Nanobody mutations against an aspartate/glutamate racemase family protein

The target is an aspartate/glutamate racemase family protein from Enterobacteriaceae.

Target sequence (possibly a single domain): MKKLGLIGGTGPESTLLYYRKFVYEANKRIGDTFFPSLTIESINVYDVLAMCGREDYEALTKYLAKAVGNLVAAGAEVVALTGNTPHIVFNELQSCTTVPLTCSPLISTPRC

Starting nanobody (numbered sequentially along the chain, like the target): EVQLVESGGGLVQAGGSLRLSCVASGITISNYALAWYRQPPGNERDWVATIVDHRTYDADSVKGRFTVSRDNAKNTLYLQMNSLEPEDTATYYCWDSKYRIWGQGTLVTVSS

Co-folded model of the target and the binder:
């Protein structure tokens, strides 16, 4: 199983829900003694909202690209984006890393 | 079939300029984030610059010296490199973020 990196904190409650669902669905699917490897870069949603509020998508892209870089440095082999705001700059972010970016694999959102 | 072909590399003295080209086939470049990467000798590939629509993004190491642009009629991505330094010596690659495909690269050597 590829190591998952998660951009979280957007908001905190949904990140906790994602964590719980991801680890226990992998445990259920793979085996009773298996919990998957995962790293979370928890970011400040208020910084993201401020950048969006002023429509500074260059700053937003750089901010999230740093978070992606931290996850990749921690060994993430796939990075999940959650929430509406990271998807605004999805193509820009994917161009800044060769590690696959994806929507949350446990969330059926049309935005992915 | 998606294919990327880079050209325009060569030997140039420090302080000089080069323009790299990347011709895409099998896609329309106006619809995707396309990027330049470079691989210095003995090192990993590093992101250099990205263009999506009318927006451009560049690495701090090349800010103010390199300009990414495109010609949609020729389906071609450009990298204008000015004020070249020996540290810019690398193989330069196109990267398509959607198909995760590389060109074959073009070598740039900057002599002191």
């Amino acid at each position: 199983m590829k190591k998952l990196g998660l951009i979280g904190g957007t908001g905190p409650e949904s990140t906790l829900l994602y964590y719980r669902k991801f680890v226990y669905e992998a445990n259920k699917r793979i085996g009773d003694t298996f919990f998957p490897s995962l790293t979370i870069e928890s970011i400040n949603v208020y910084d993201v909202l401020a950048m969006c509020g002023r429509e500074d998508y260059e700053a937003l892209t750089k901010y999230l690209a740093k978070a992606v870089g931290n996850l990749v440095a921690a060994g993430a082999e796939v990075v999940a984006l959650t929430g509406n705001t990271p998807h605004i700059v999805f193509n820009e972010l994917q161009s800044c890393t060769t590690v696959p970016l994806t929507c949350s694999p446990l969330i059926s959102t049309p935005r992915c | 079939e998606v294919q990327l072909v880079e050209s325009g590399g060569g030997l140039v003295q420090a302080g000089g300029s080069l323009r790299l080209s990347c011709v895409a086939s099998g896609i329309t470049i106006s619809n995707y984030a396309l990027a330049w990467y470079r691989q210095p000798p003995g090192n990993e590939r590093d992101w250099v610059a990205t263009i999506v629509d009318h927006r451009t993004y560049d690495a701090d190491s090349v800010k103010g010296r390199f300009t990414v642009s495109r010609d949609n009629a020729k389906n071609t991505l450009y990298l204008q490199m000015n004020s070249l330094e020996p540290e810019d010596t690398a193989t330069y690659y196109c990267w398509d973020s959607k198909y995760r495909i590389w060109g074959q690269g073009t070598l740039v050597t900057v002599s002191s």

All structures and effects here come from prediction, not measurement, and real binding may differ.

1. A35D + R100K ranked lower than the starting nanobody, which remained the parent sequence. Ala35 in CDR1 had only grazed the target's Ser95, while Arg100 in CDR3 had rested against its Pro100. The variant could not be placed reliably on the target, so its contacts are unknown. Lysine preserves arginine's charge, which makes aspartate the more suspect change: a carboxylate is costly to bury without a partner.

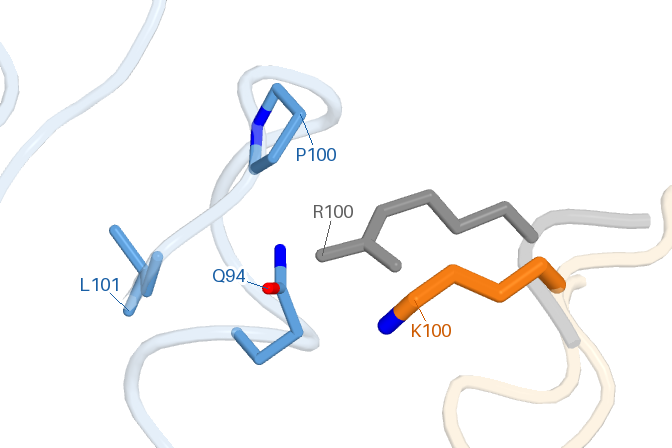
R100K overlaid on the parent's pose near target Gln94, Pro100 and Leu101, with the old side chain gray, the new one orange and target residues blue. In every panel, a dashed line is a polar contact in that particular model; a bond that most other predictions lack is treated as absent in the text.

2. A33Y + T50R + W95M was disfavored by the calculation. In the parent, Ala33 (CDR1) lay against target Asn91, Thr50 (CDR2) hydrogen-bonded to target Ser95, and Trp95 (CDR3) covered target Thr98. No dependable binding mode emerged. Two small residues facing a helix had become bulky and a broad ring had been removed, so either crowding or lost packing could be responsible.

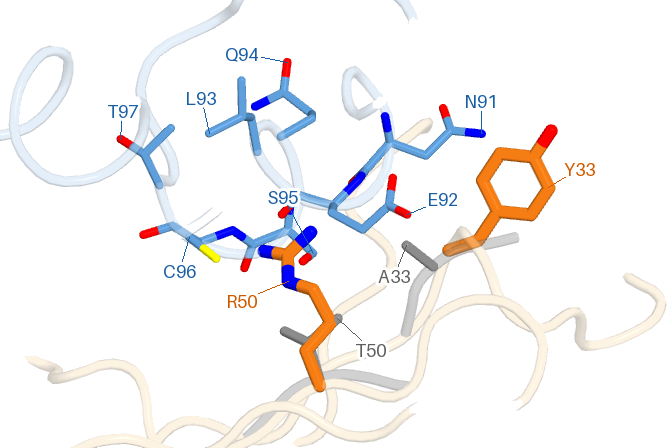
T50R and A33Y on the parent's pose, with target residues Asn91 through Thr97.

3. For R55F + Y57R + S97V, the predicted effect was negative. In CDR2, Arg55 had formed a salt bridge with target Glu92, and the nanobody's Tyr57 had lain across target Glu58, Thr61 and Glu92. Ser97 in CDR3 had touched target Gln94 and Ser95. The variant's position was uncertain. Phenylalanine cannot form a salt bridge, and moving the positive charge to position 57 apparently did not compensate.

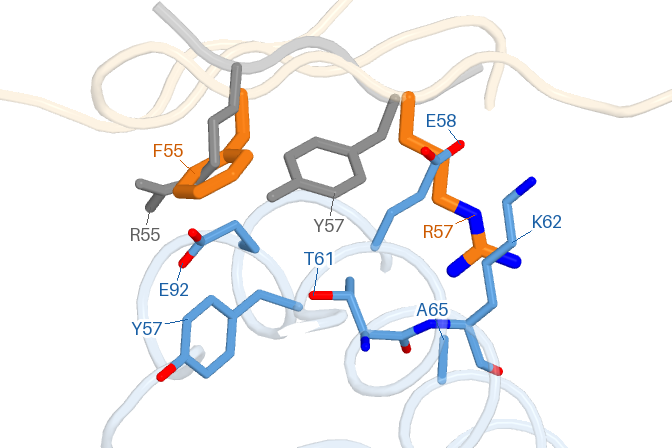
Y57R and R55F on the parent's pose, near target Tyr57, Glu58, Thr61, Lys62 and Glu92.

4. Y57S + S97P was predicted to bind more weakly, and no convincing complex was found. Serine is probably too short to span target Glu58, Thr61 and Glu92 as the tyrosine had. Proline also removes a backbone NH and restricts CDR3 where Ser97 had met target Gln94 and Ser95.

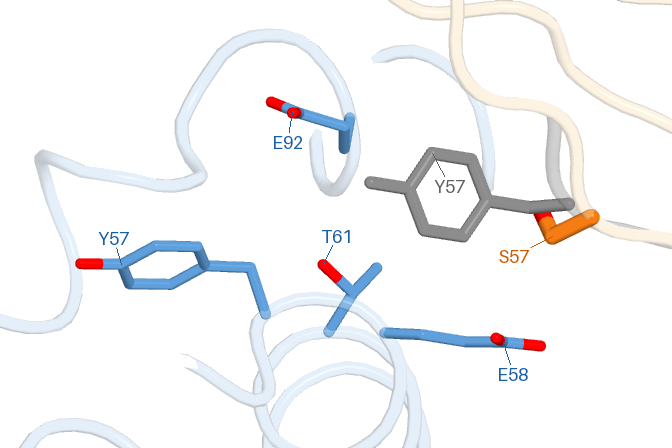
Y57S on the parent's pose, beside target Tyr57, Glu58, Thr61 and Glu92.

5. A33Q + R100S ranked below the parent. Ala33 had fitted against target Asn91 and Arg100 against target Pro100, but the variant had no well-defined placement. Glutamine may need more room than position 33 offers, while serine lacks the long carbon chain that can lie along a proline ring.

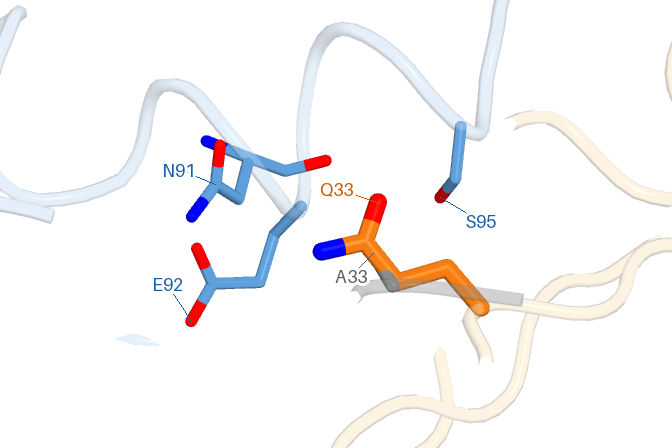
A33Q with target Asn91, Glu92 and Ser95.

6. Y57L + R100K was predicted to bind more tightly and became the parent sequence. Leu57 kept the tyrosine's contacts with target Glu58, Thr61 and Glu92, whereas Lys100 left target Pro100 and only brushed Gln94. The nanobody's Asp58 gained a backbone hydrogen bond with target Lys62, although it also approached the like-charged target Glu58. A more compact side chain at 57 may have let CDR2 settle better against the helices. Since R100K was tolerated here, A35D looks the likelier problem in variant 1.

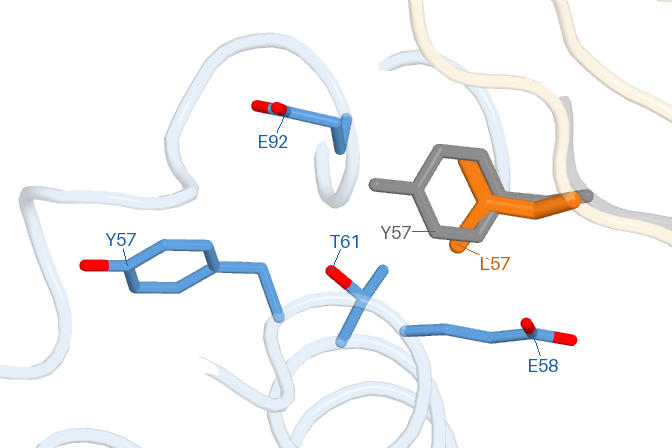
Y57L among target Tyr57, Glu58, Thr61 and Glu92.

7. R55L + D58G was predicted to destabilize the complex greatly. Arg55 had leaned on target Tyr57 while pairing with target Glu92, and Asp58 had made the backbone hydrogen bond with target Lys62. The variant could not be docked with any certainty. Glycine removed a possible repulsion from target Glu58, but the missing salt bridge, a floppier CDR2 or both presumably outweighed that.

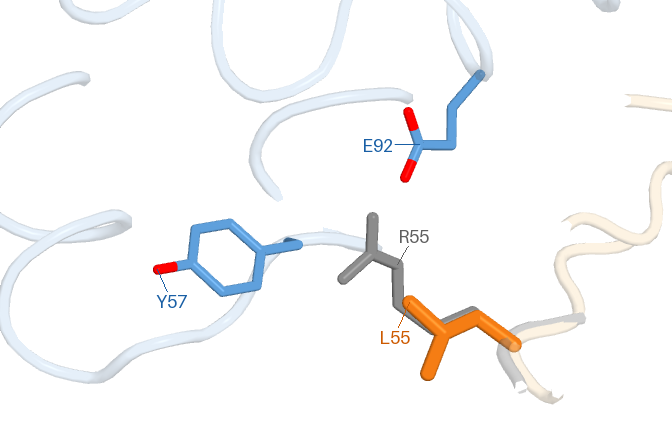
R55L on the parent's pose, next to target Tyr57 and Glu92.

8. The calculation strongly disfavored L57Y + Y99H. Leu57 had sat against target Glu58, Thr61 and Glu92, while Tyr99 in CDR3 had no consistent contact, and the variant found no reliable orientation. Suspicion falls on restoring the ring at 57. However, the starting nanobody had accommodated that tyrosine, so an indirect effect of His99 on its loop is also possible.

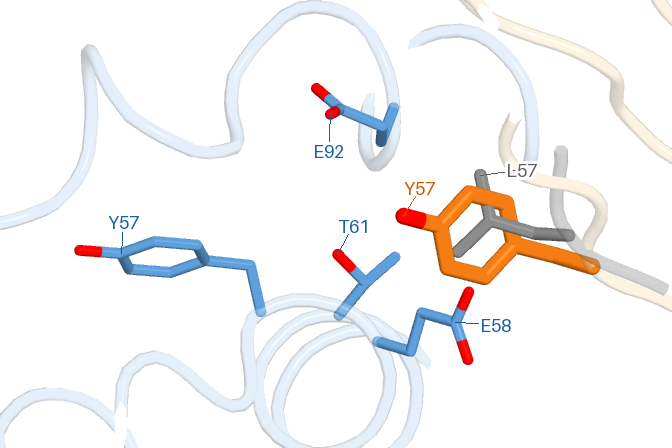
L57Y with target Tyr57, Glu58, Thr61 and Glu92.

9. V52S + K100M had a positive predicted effect, and both mutations were carried into the new parent. Val52 in CDR2 had simply touched target Glu92; Ser52 kept that contact and added a hydrogen bond, as suits a hydroxyl beside a carboxylate. Arg55 also came to rest against Glu92. Met100 exchanged lysine's faint contact with target Gln94 for packing against Pro100, a reasonable match for a flexible nonpolar chain. Either change could have supplied the gain.

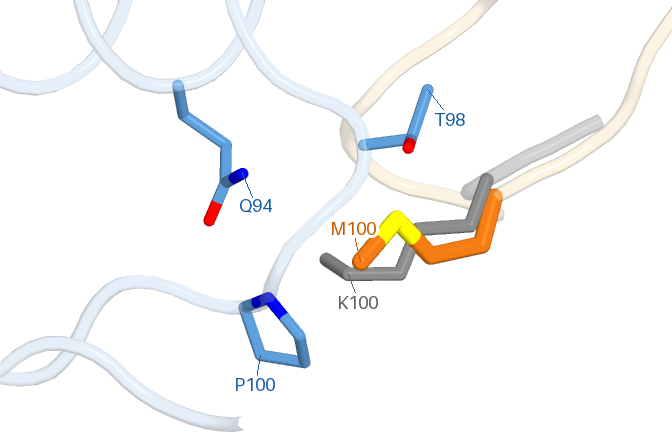
K100M near target Gln94, Thr98 and Pro100.

10. Y32E + R55P ranked lower. Tyr32 in CDR1 had skimmed target Asn91, and Glu32 made no lasting contact. Pro55 lost the arginine's packing against target Tyr57 and Glu92, along with the salt bridge. The nanobody's His54 partly filled in, touching target Tyr57 and Ile88 and hydrogen-bonding to Glu92. That seems a poorer substitute for the charge pair, though adding Glu32 near an acidic surface may also have hurt.

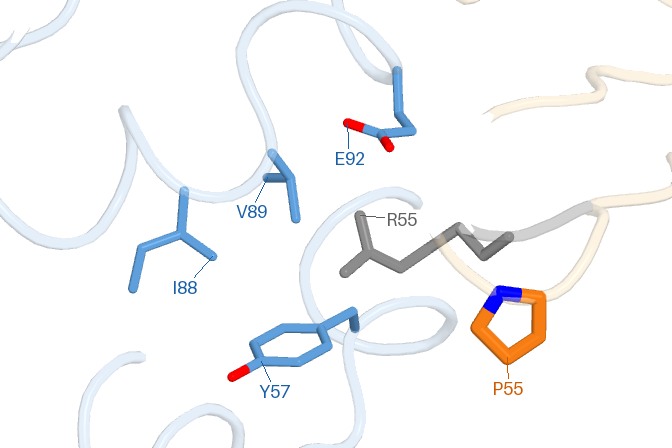
R55P with target Tyr57, Ile88, Val89 and Glu92.

11. L57Y + M100R was predicted to bind much more weakly. Both positions reverted to their starting residues, replacing the leucine against target Glu58, Thr61 and Glu92 and the methionine against target Pro100. The resulting arrangement was too uncertain to interpret. This variant differed from the start only by Ser52, which suggests that the serine alone was not enough to secure the interface.

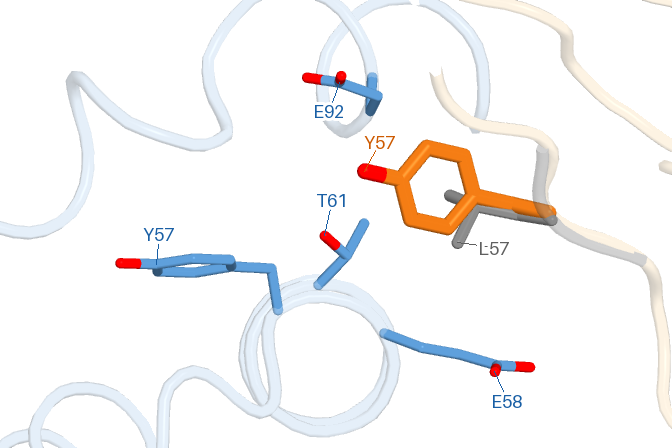
L57Y on the parent's pose, beside target Tyr57, Glu58, Thr61 and Glu92.

12. With T50K + S52Y + W95N, the predicted effect was strongly negative. Thr50 had touched target Glu92 and hydrogen-bonded to Ser95, Ser52 had hydrogen-bonded to Glu92, and Trp95 had covered target Thr98. No trustworthy complex remained. Lysine and tyrosine can both donate hydrogen bonds, but they probably overshoot partners that short hydroxyl side chains had reached, and asparagine offers little of tryptophan's surface.

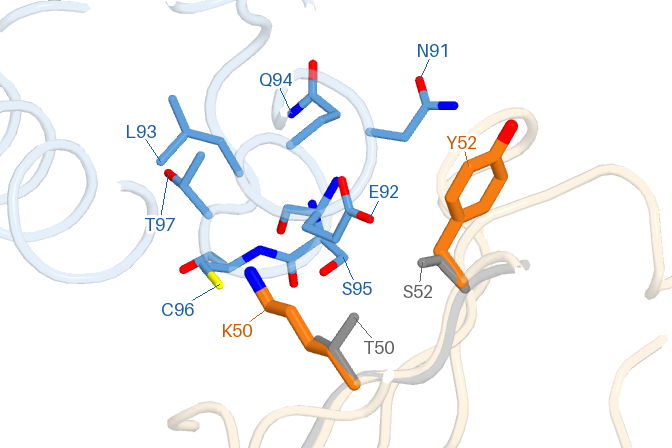
T50K and S52Y on the parent's pose, along target residues Asn91 through Thr97.

13. A33Y + T50N + W95S ranked far lower, with no clear placement on the target. It altered the same positions as variant 2, which in the parent met target Asn91, Glu92, Ser95 and Thr98. Choosing a modest polar residue at 50 did not rescue the combination. The shared features, a large ring at 33 and the loss of Trp95, are plausible causes, but asparagine cannot be cleared either.

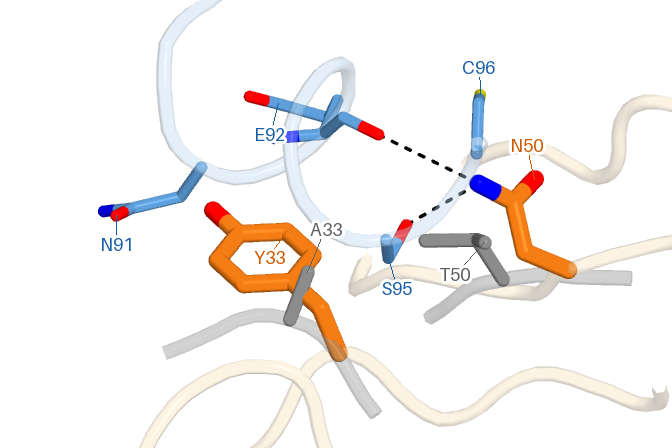
T50N and A33Y with target Asn91, Glu92, Ser95 and Cys96.

14. Y32R + L57F was predicted to destabilize the complex. Arg32 lost the tyrosine's marginal contact with target Asn91. Phe57 kept target Glu58, Thr61 and Glu92 and also reached Cys96, but Arg55 stopped packing against Glu92. The ring may have gained its extra reach by disturbing the rest of CDR2, a reminder that touching more residues need not mean a better fit.

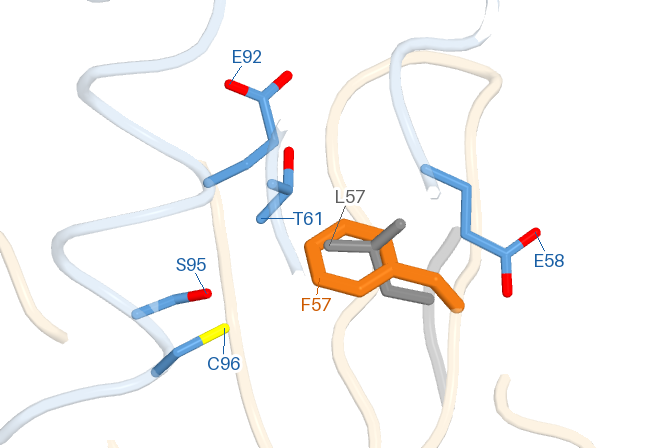
L57F with target Glu58, Thr61, Glu92, Ser95 and Cys96.

15. T50L + L57S was heavily disfavored by the calculation, and its binding mode was unresolved. Leucine has no hydroxyl to maintain Thr50's hydrogen bond with target Ser95, and serine would leave much of Leu57's space over target Glu58, Thr61 and Glu92 empty. The parent's arrangement, small and polar at 50 and larger and nonpolar at 57, apparently could not be reversed.

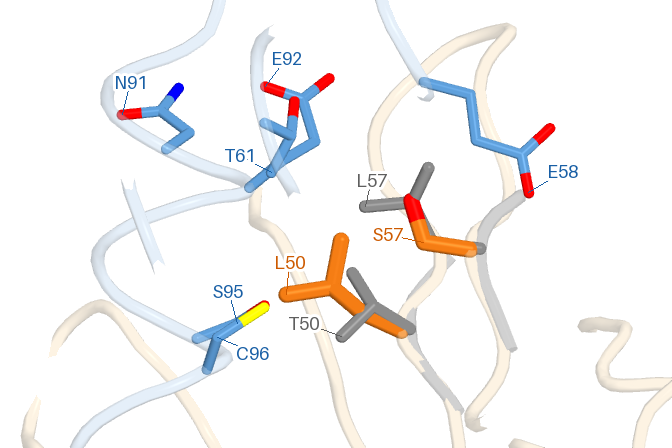
L57S and T50L on the parent's pose, near target Glu58, Thr61, Asn91, Glu92, Ser95 and Cys96.

16. S52G + R55P was predicted to bind far more weakly. It removed both the Ser52 hydrogen bond and the Arg55 salt bridge to target Glu92, and no credible placement was found. Pro55 had still allowed a defined complex in variant 10, where Ser52 was present. Losing both partners of Glu92 may have been too much, although glycine and proline could also have reshaped the loop.

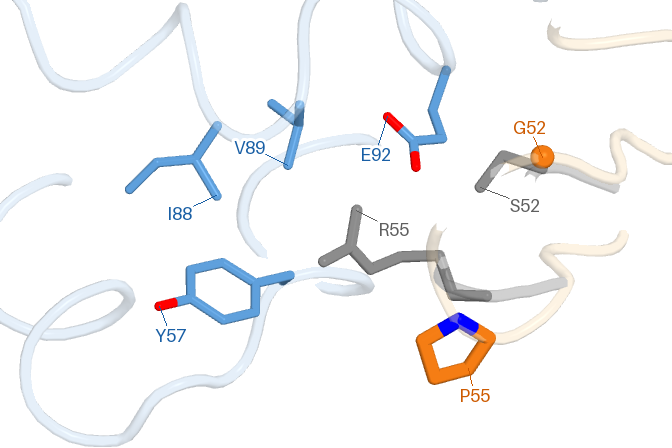
R55P and S52G on the parent's pose, with target Tyr57, Ile88, Val89 and Glu92.

17. Y32K + L57I + Y99N was favored by the calculation and became the parent sequence. Ile57 retained target Glu58, Thr61 and Glu92 and added Lys62, suggesting that branching nearer the backbone suits this helical surface. Lys32 gave up the light touch on target Asn91, and position 99 stayed out of regular contact. Met100 lost target Pro100, so that contact appears dispensable. Isoleucine offers the most visible explanation, but indirect help from the other two mutations cannot be excluded.

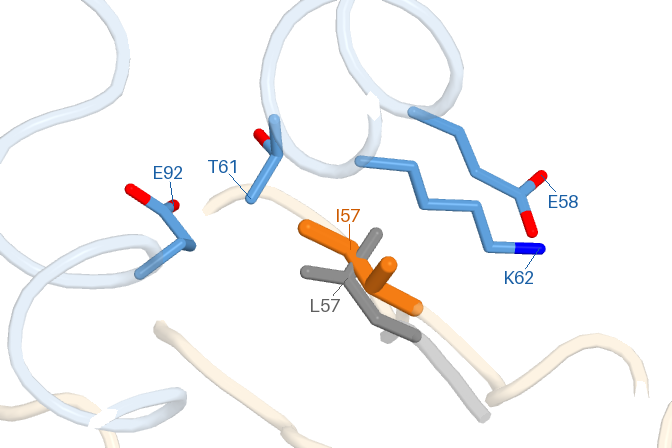
L57I with target Glu58, Thr61, Lys62 and Glu92.

18. A33P + I57Y had a large negative predicted effect. Pro33 kept the alanine's contact with target Asn91 and added Glu92, while the nanobody's Tyr57 kept target Glu58, Thr61 and Glu92 but lost Lys62. The changes spread through CDR2: Thr50 and Arg55 no longer packed against Glu92, Asp58 lost its backbone hydrogen bond with Lys62, and Asp53 came near the like-charged Glu92. The ring, the proline or both seem to have pushed the loop out of register.

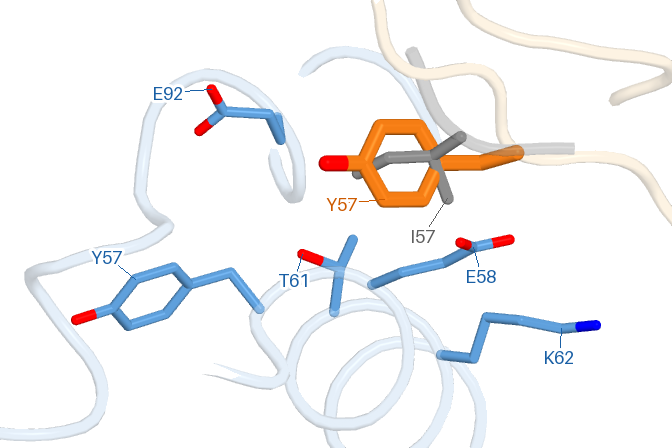
I57Y with target Tyr57, Glu58, Thr61, Lys62 and Glu92.

19. I57R + S97I ranked much lower than the parent. Ile57 had spanned target Glu58, Thr61, Lys62 and Glu92, and Ser97 had touched target Gln94; the variant had no dependable position. Arginine might seem attractive between two glutamates, but it would also lie near Lys62 and replace a compact nonpolar group. As in variant 3, it came with a branched residue at 97, so the two effects cannot be separated.

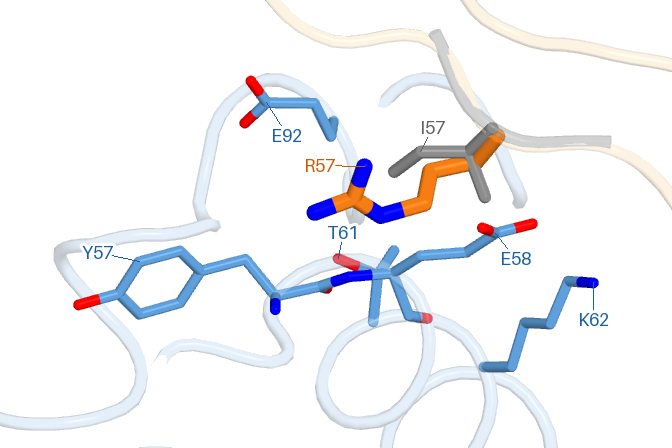
I57R on the parent's pose, near target Tyr57, Glu58, Thr61, Lys62 and Glu92.

The best design was variant 17, which carried Y32K + V52S + Y57I + Y99N + R100M relative to the start. It ranked far higher than the starting nanobody, and its predicted interface was moderately confident.

Final sequence: EVQLVESGGGLVQAGGSLRLSCVASGITISNKALAWYRQPPGNERDWVATISDHRTIDADSVKGRFTVSRDNAKNTLYLQMNSLEPEDTATYYCWDSKNMIWGQGTLVTVSS

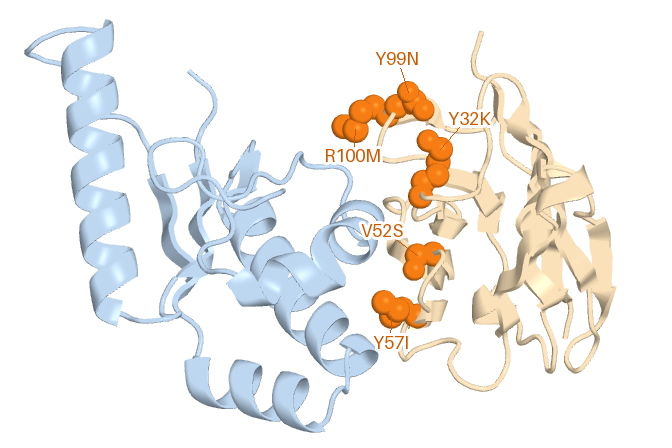
The final complex, with the target pale blue, the nanobody pale orange and the side chains that differ from the start as orange spheres.

Every variant combined mutations, so the preferences at single positions are inferences. The predictions favor a binder that surrounds target Glu92 with short hydroxyl side chains and a positive charge: Ser52 hydrogen-bonds to it, Arg55 forms the salt bridge, and Thr50 touches it while hydrogen-bonding to target Ser95. At binder position 57 they favor a medium, branched, nonpolar residue, isoleucine or leucine, over the target's Glu58 and Thr61. Nearby, the binder's Asp58 backbone and Asp60 side chain engage target Lys62, although the binder's Lys63 remains close to that same positive charge.

The rest of the modelled interface relies on small residues at binder positions 33, 35 and 97, facing target Asn91, Ser95 and Gln94 respectively, and on aromatic ones around the end of that helix. Tyr37 hydrogen-bonds to the target backbone from Ser95 to Thr97, Trp47 meets Cys96, and Trp95 and Trp102 cover Thr98. Of these aromatics only Trp95 was varied. Binder positions 32, 99 and 100 needed no steady contact.

The predictions argue against introducing rings, serine or arginine at 57, enlarging 33 or 97, putting an acid at 35 or a bulky residue at 52, and giving up Thr50, Arg55 or Trp95.